Student: The target is an SseB protein N-terminal domain-containing protein from an unclassified Nocardioides, possibly just one domain of it: MNDQQSTRQSPAPPVVYLPVQTDADGQVTDVKMLKLGDGRVALLAYTALDRLIDAWGDHQSWLLFETRKVDDIRQVKHFDVKLLDVDVPAELRPGPPQDVKA

The starting design is a 90-residue minibinder: SEIEVRKKKYFVFILPHGGTLNILIYDKETKKWLYLKISGKPKYVKKSGASLSAEDLKEIIERALEEENINLSVEVDKEGDYLKFVFFRR

Structure prediction before any mutation:
Amino acid sequence: MNDQQSTRQSPAPPVVYLPVQTDADGQVTDVKMLKLGDGRVALLAYTALDRLIDAWGDHQSWLLFETRKVDDIRQVKHFDVKLLDVDVPAELRPGPPQDVKA
Amino acid sequence: SEIEVRKKKYFVFILPHGGTLNILIYDKETKKWLYLKISGKPKYVKKSGASLSAEDLKEIIERALEEENINLSVEVDKEGDYLKFVFFRR
Repeated sequence: MNDQQSTRQSPAPPVVYLPVQTDADGQVTDVKMLKLGDGRVALLAYTALDRLIDAWGDHQSWLLFETRKVDDIRQVKHFDVKLLDVDVPAELRPGPPQDVKA
Repeated sequence: SEIEVRKKKYFVFILPHGGTLNILIYDKETKKWLYLKISGKPKYVKKSGASLSAEDLKEIIERALEEENINLSVEVDKEGDYLKFVFFRR
């Protein structure tokens, strides 16, 4: 029997997956955010890897962050809200790498 | 954790997970990242995009590890176009 008895107010998991931008050498160059229709900037976090992959596809780089450290991302990049396990528009999802002539 | 070396400010994430250690260093002046994934072997990183000295990196990383109560030290050396990172227990 898992956490079926927990209320909806259970704390967030201790770790979350965050989508990141990487370069060709595998270096992290950015943490991905979503600009919402009302102009706010959202940090997108995922409670499981398969949920990140469902939202972003399997070509999206990610890192695992302790949940308590996510707000510290404001030290490097602005965001207004945190959203958990949400989908993104298909046009934002990275595809396979392409040749430069494409 | 926020760390200041020679009046330059950095923000460092120490992200331990299982048998790996992910370290992200953000340089607040240049707005550039340095990412290290450490699993017990020496780590080599190209110097492109980062102008941090080996001495500054050692200080930044060790202060961030200390703030996380992680008993690791690091030696950082220049080897050609690469920086070499070697972590060891105190």

How does it sit?

Tutor: The structures are models, so take every outcome as computed rather than measured. The binder lays a sheet across the target's strands and a helix. Its Phe13, Leu15 and Leu24 gather around target Phe65, while Phe11, Tyr26 and Trp33 meet the helix at Asp72, Gln75 or Val76. Binder Tyr35 covers target Val28 and Leu63, and binder Lys46 and Glu68 form salt bridges. Each mutant is compared with the template, the best design so far.

Student: What does L15Y do?

Tutor: It comes out far behind in the prediction. Leu15 rests against target Phe65, but with tyrosine the model finds no reliable pose. A large, rigid ring with a hydroxyl probably fits this nonpolar spot poorly.

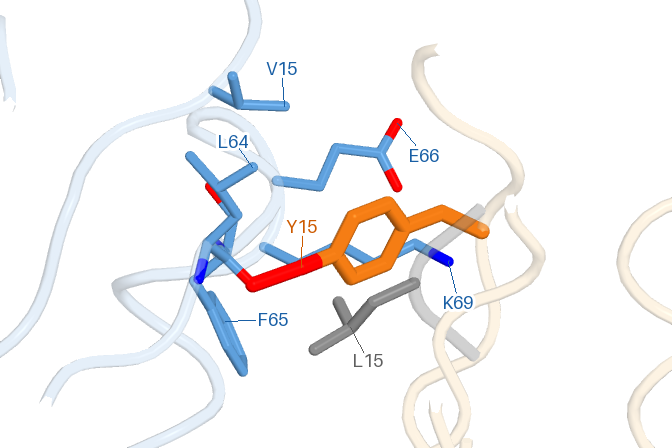
L15Y beside target Leu64, Phe65 and Glu66, with the old side chain gray, the new one orange and target residues blue. Dashes in these pictures mark polar contacts in a single prediction; the discussion ignores those that don't recur across predictions.

Student: And L24V?

Tutor: That is predicted to be severely damaging. Leu24 touches target Val28, Leu63 and Phe65, whereas the mutant has no dependable placement. Valine is also hydrophobic, but shorter and branched nearer the backbone, so shape seems to matter here.

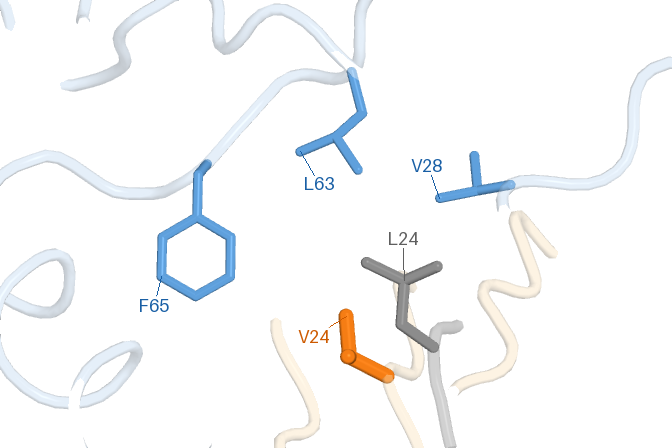
L24V with target Val28, Leu63 and Phe65.

Student: What about F13Y with L24M?

Tutor: The pair ranks far worse. Phe13 normally lies against target Phe65, Asp72 and Ile73. With a hydroxyl added there and flexible methionine replacing Leu24, the binding mode becomes uncertain. Either mutation could be responsible.

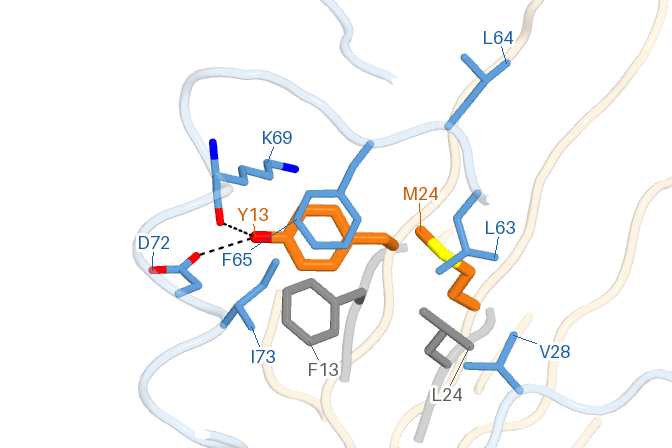
F13Y and L24M among target Val28, Leu63, Phe65, Asp72 and Ile73.

Student: How does L15F fare?

Tutor: It is much less likely to bind, by the model. Phe15 keeps target Phe65 and adds Val15, Leu64 and Glu66. Elsewhere, though, binder Phe11 leaves Asp72, Leu24 leaves Val28, and Lys28 loses its hydrogen bond to Gln75. The ring may gain its contacts by unseating its neighbors.

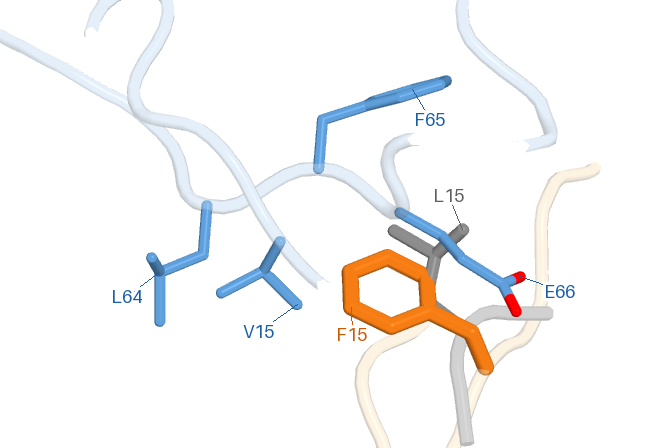
L15F near target Val15, Leu64, Phe65 and Glu66, with the old binder laid onto the new pose.

Student: What happens with Y26F?

Tutor: It is expected to enhance affinity, and it becomes the template. Either ring sits on target Val76, so the contacts don't explain the gain. Plausibly, removing the hydroxyl suits a nonpolar partner that cannot hydrogen-bond with it.

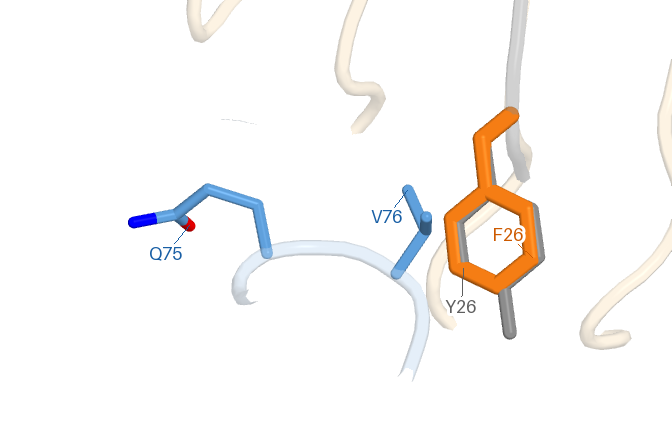
Y26F next to target Gln75 and Val76.

Student: And I14P?

Tutor: This mutant ranks worse. Ile14 makes a backbone hydrogen bond to target Lys69, which proline only grazes. Binder Phe11 picks up Val76, but Lys28 loses its bond to Gln75. Proline restricts the backbone and lacks an amide hydrogen, so it may distort this strand.

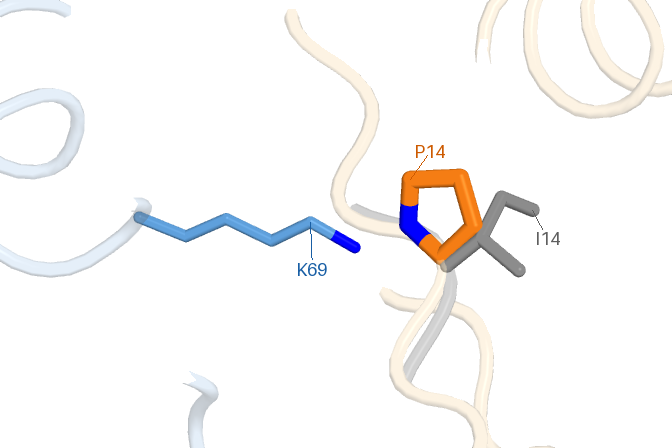
I14P alongside target Lys69.

Student: What does K46D do?

Tutor: It is expected to reduce affinity. Lys46, paired with target Asp25 in the starting design, only brushes it in the template, and aspartate makes no lasting contact. A negative charge near Asp25 may be unwelcome even without touching.

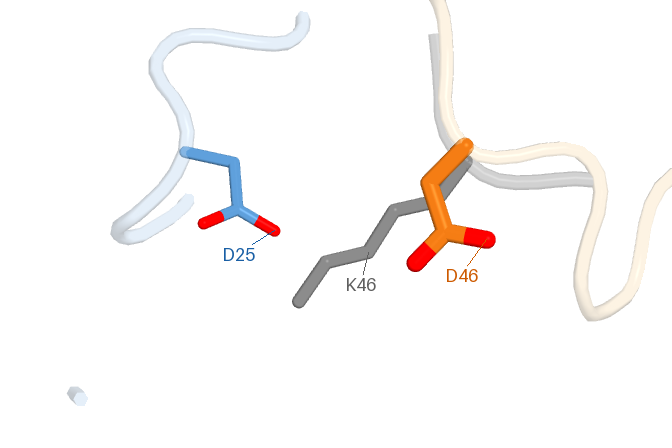
K46D and target Asp25.

Student: How about F11W?

Tutor: It comes out behind in the prediction. Trp11 keeps target Asp72 and Gln75 and reaches Val76. However, binder Phe13 loses Ile73, Leu24 loses Val28, and the Ile14 bond to Lys69 disappears. The bulkier ring probably nudges the sheet out of place.

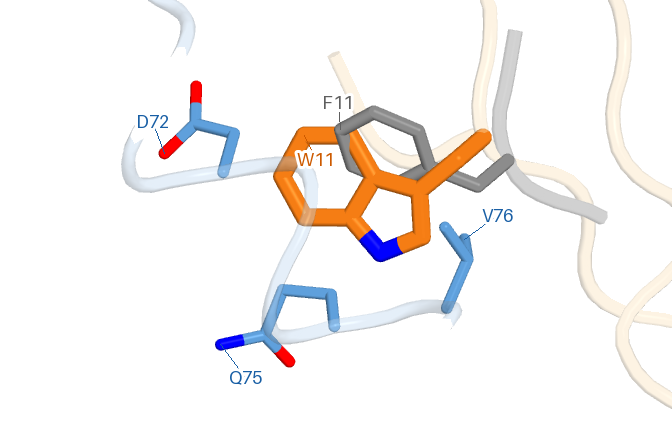
F11W against target Asp72, Gln75 and Val76.

Student: What of L24P with E68R?

Tutor: Together they are predicted to be very damaging, and no convincing pose remains. Proline could disrupt the strand where Leu24 meets target Val28, Leu63 and Phe65. Arginine replaces binder Glu68's salt bridge to target Lys69 with a like charge. Their effects can't be separated.

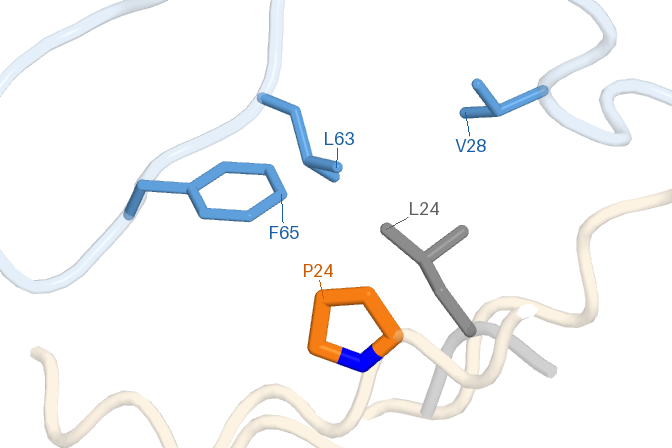
L24P facing target Val28, Leu63 and Phe65.

Student: And L15I with F26L?

Tutor: That mutant ranks far worse, and the model cannot place it with confidence. Isoleucine moves the branch of the side chain touching target Phe65, while leucine removes the ring on target Val76. Both stay hydrophobic, which suggests a problem of shape at one site or both.

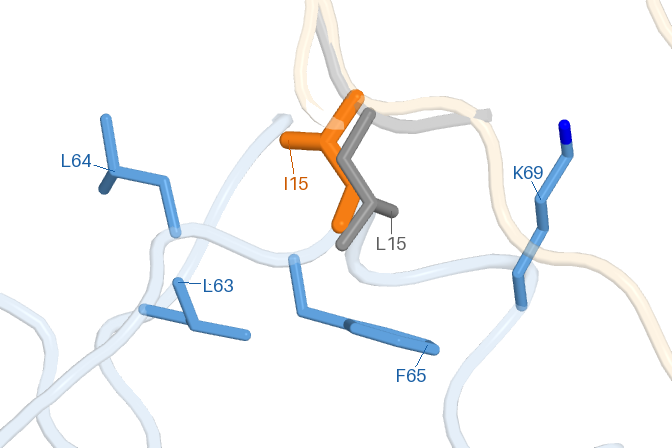
L15I near target Leu63, Leu64, Phe65 and Lys69.

Student: What about L24E with F26Y?

Tutor: By the model, it is far less likely to bind, and has no settled pose. F26Y merely restores the starting design's ring on target Val76, so glutamate is the likely cause of the lost pose. It would push a charge among target Val28, Leu63 and Phe65.

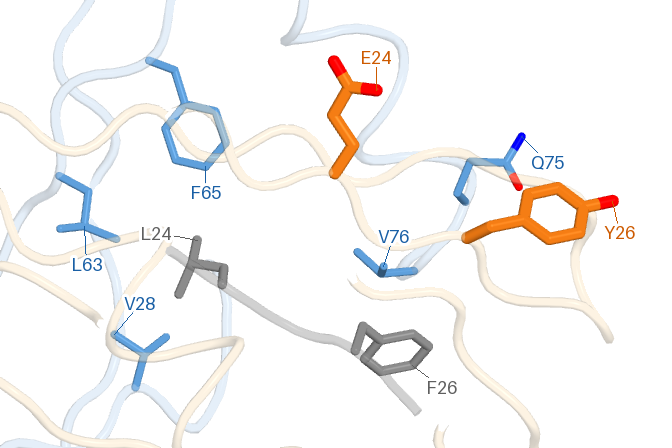
L24E and F26Y near target Val28, Leu63, Phe65 and Val76, with the mutant laid onto the earlier design's pose.

Student: How do F26I and K46S do together?

Tutor: They come out behind in the prediction. Ile26 still meets target Val76, and Ser46 gains a hydrogen bond to Asp25, but the binder shifts. Its Phe11 trades Asp72 for Val76, Phe13 trades Ile73 for Lys69, and Ile14 loses its backbone bond. The rearrangement may cost more than the new bond repays, though neither mutation can be singled out.

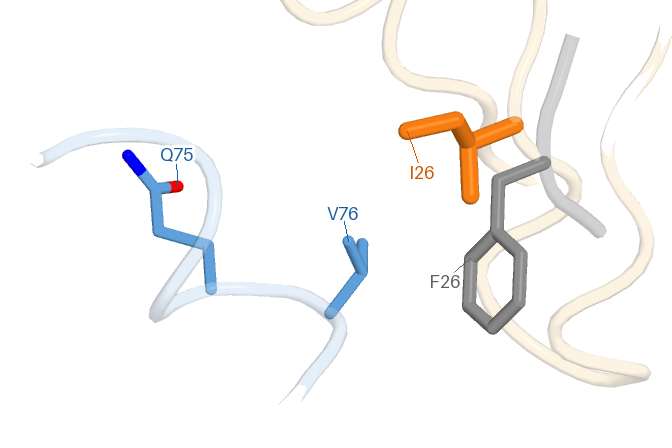
F26I beside target Gln75 and Val76.

Student: And F11Y with W33F?

Tutor: This pair is predicted to be advantageous and becomes the template. Tyr11 keeps target Asp72 and Gln75. Phe33 retains tryptophan's partners, Thr29, Val31 and Val76, and adds Val28 and Asp30, perhaps because a smaller ring settles closer. Binder Leu15 gains target Val15 and Leu64, while Leu24 keeps only Leu63. The Ile14 bond goes too, so it appears dispensable. Credit belongs to the pair.

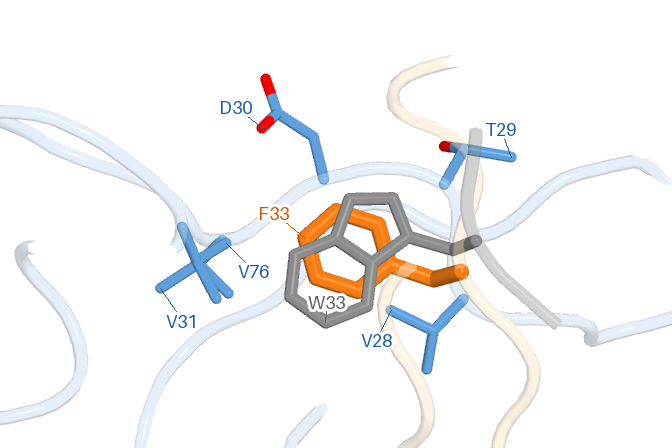
W33F with target Val28, Thr29, Asp30, Val31 and Val76.

Student: What does L24Y do?

Tutor: It is expected to reduce affinity sharply. Although Leu24 now touches just target Leu63, tyrosine leaves the binder without a credible pose. Valine is smaller and tyrosine larger, so the space seems closely matched to leucine.

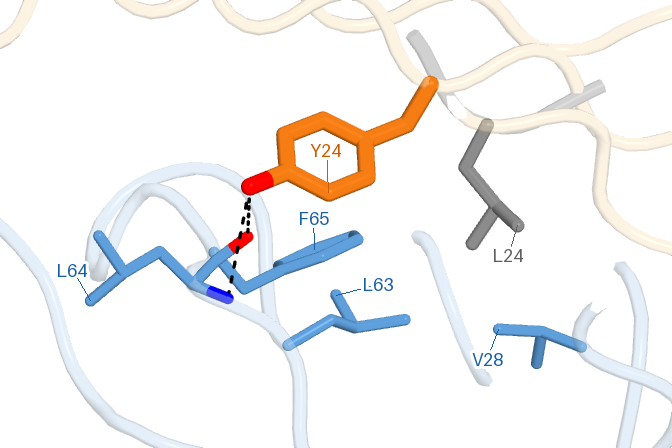
L24Y amid target Val28, Leu63, Leu64 and Phe65.

Student: How about K47I?

Tutor: It is predicted to be tolerated, ranking about the same, and the template stays. Neither side chain at this binder loop position keeps contact with the target, which may be why removing the charge matters little.

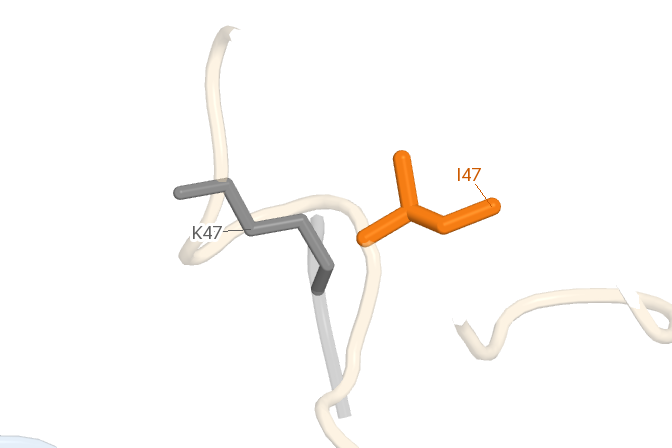
K47I, with no target residue close enough to draw.

Student: And Y11I?

Tutor: It comes out ahead in the prediction and becomes the template. Tyr11 lies on target Asp72 and Gln75; isoleucine keeps Gln75 and exchanges the charged Asp72 for nonpolar Val76. Tryptophan also reaches Val76, yet ranks worse than its own template, so the advantage may lie in getting there with little bulk.

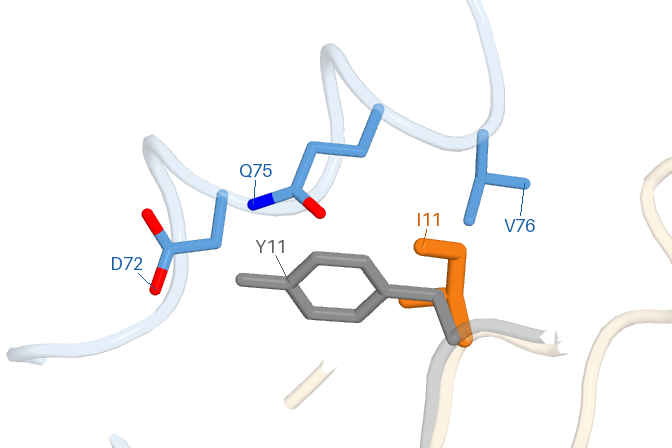
Y11I by target Asp72, Gln75 and Val76.

Student: What happens with Y35N and S39E?

Tutor: The mutant ranks far worse. Asn35 keeps the backbone hydrogen bond to target Gln27 and adds one to Val28's backbone, but gives up tyrosine's contact with Leu63. Binder Leu15 and His17 also lose target Val15. Position 39 has no steady contact before or after, so losing the ring is the likelier cause, though glutamate's charge could contribute.

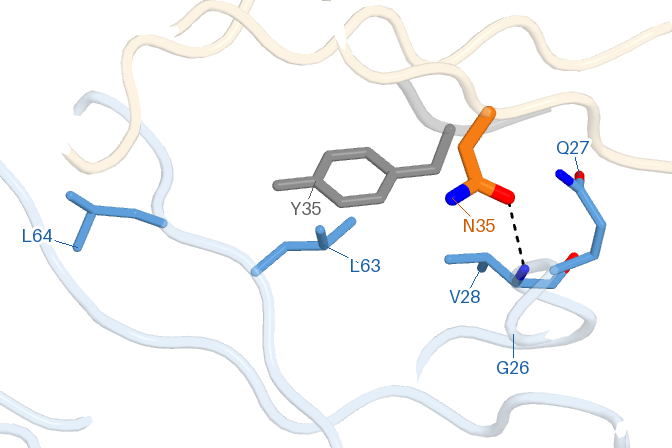
Y35N near target Gln27, Val28 and Leu63.

Student: Which design is best overall?

Tutor: The one carrying Y26F, W33F and isoleucine at position 11. It ranks far better than the start, with a confidently predicted interface: SEIEVRKKKYIVFILPHGGTLNILIFDKETKKFLYLKISGKPKYVKKSGASLSAEDLKEIIERALEEENINLSVEVDKEGDYLKFVFFRR

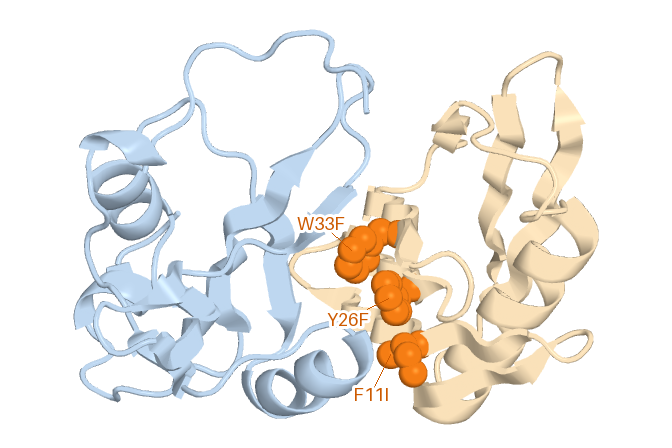
The final complex, with the target pale blue, the binder pale orange and side chains that differ from the start as orange spheres.

Student: So what does this target want from a binder?

Tutor: The predictions favor a closely fitted, mostly hydrophobic sheet. They prefer leucine at binder positions 15 and 24, against target Phe65 and Leu63 respectively. Around target Val76, they favor compact isoleucine at 11 and phenylalanine at 26, with phenylalanine at 33 also spanning target Val28 to Val31, though that mutation appears only in a pair.

The best design also keeps Phe13 on target Phe65, Tyr35 on Val28 and Leu63, and Glu68 paired with Lys69, each changed only alongside another mutation. The predictions argue against rings at 15 or 24, valine or a charge at 24, tryptophan at 11, proline in the contacting strands, and an acid facing target Asp25. Added contacts seem to help only when the rest of the sheet stays well seated.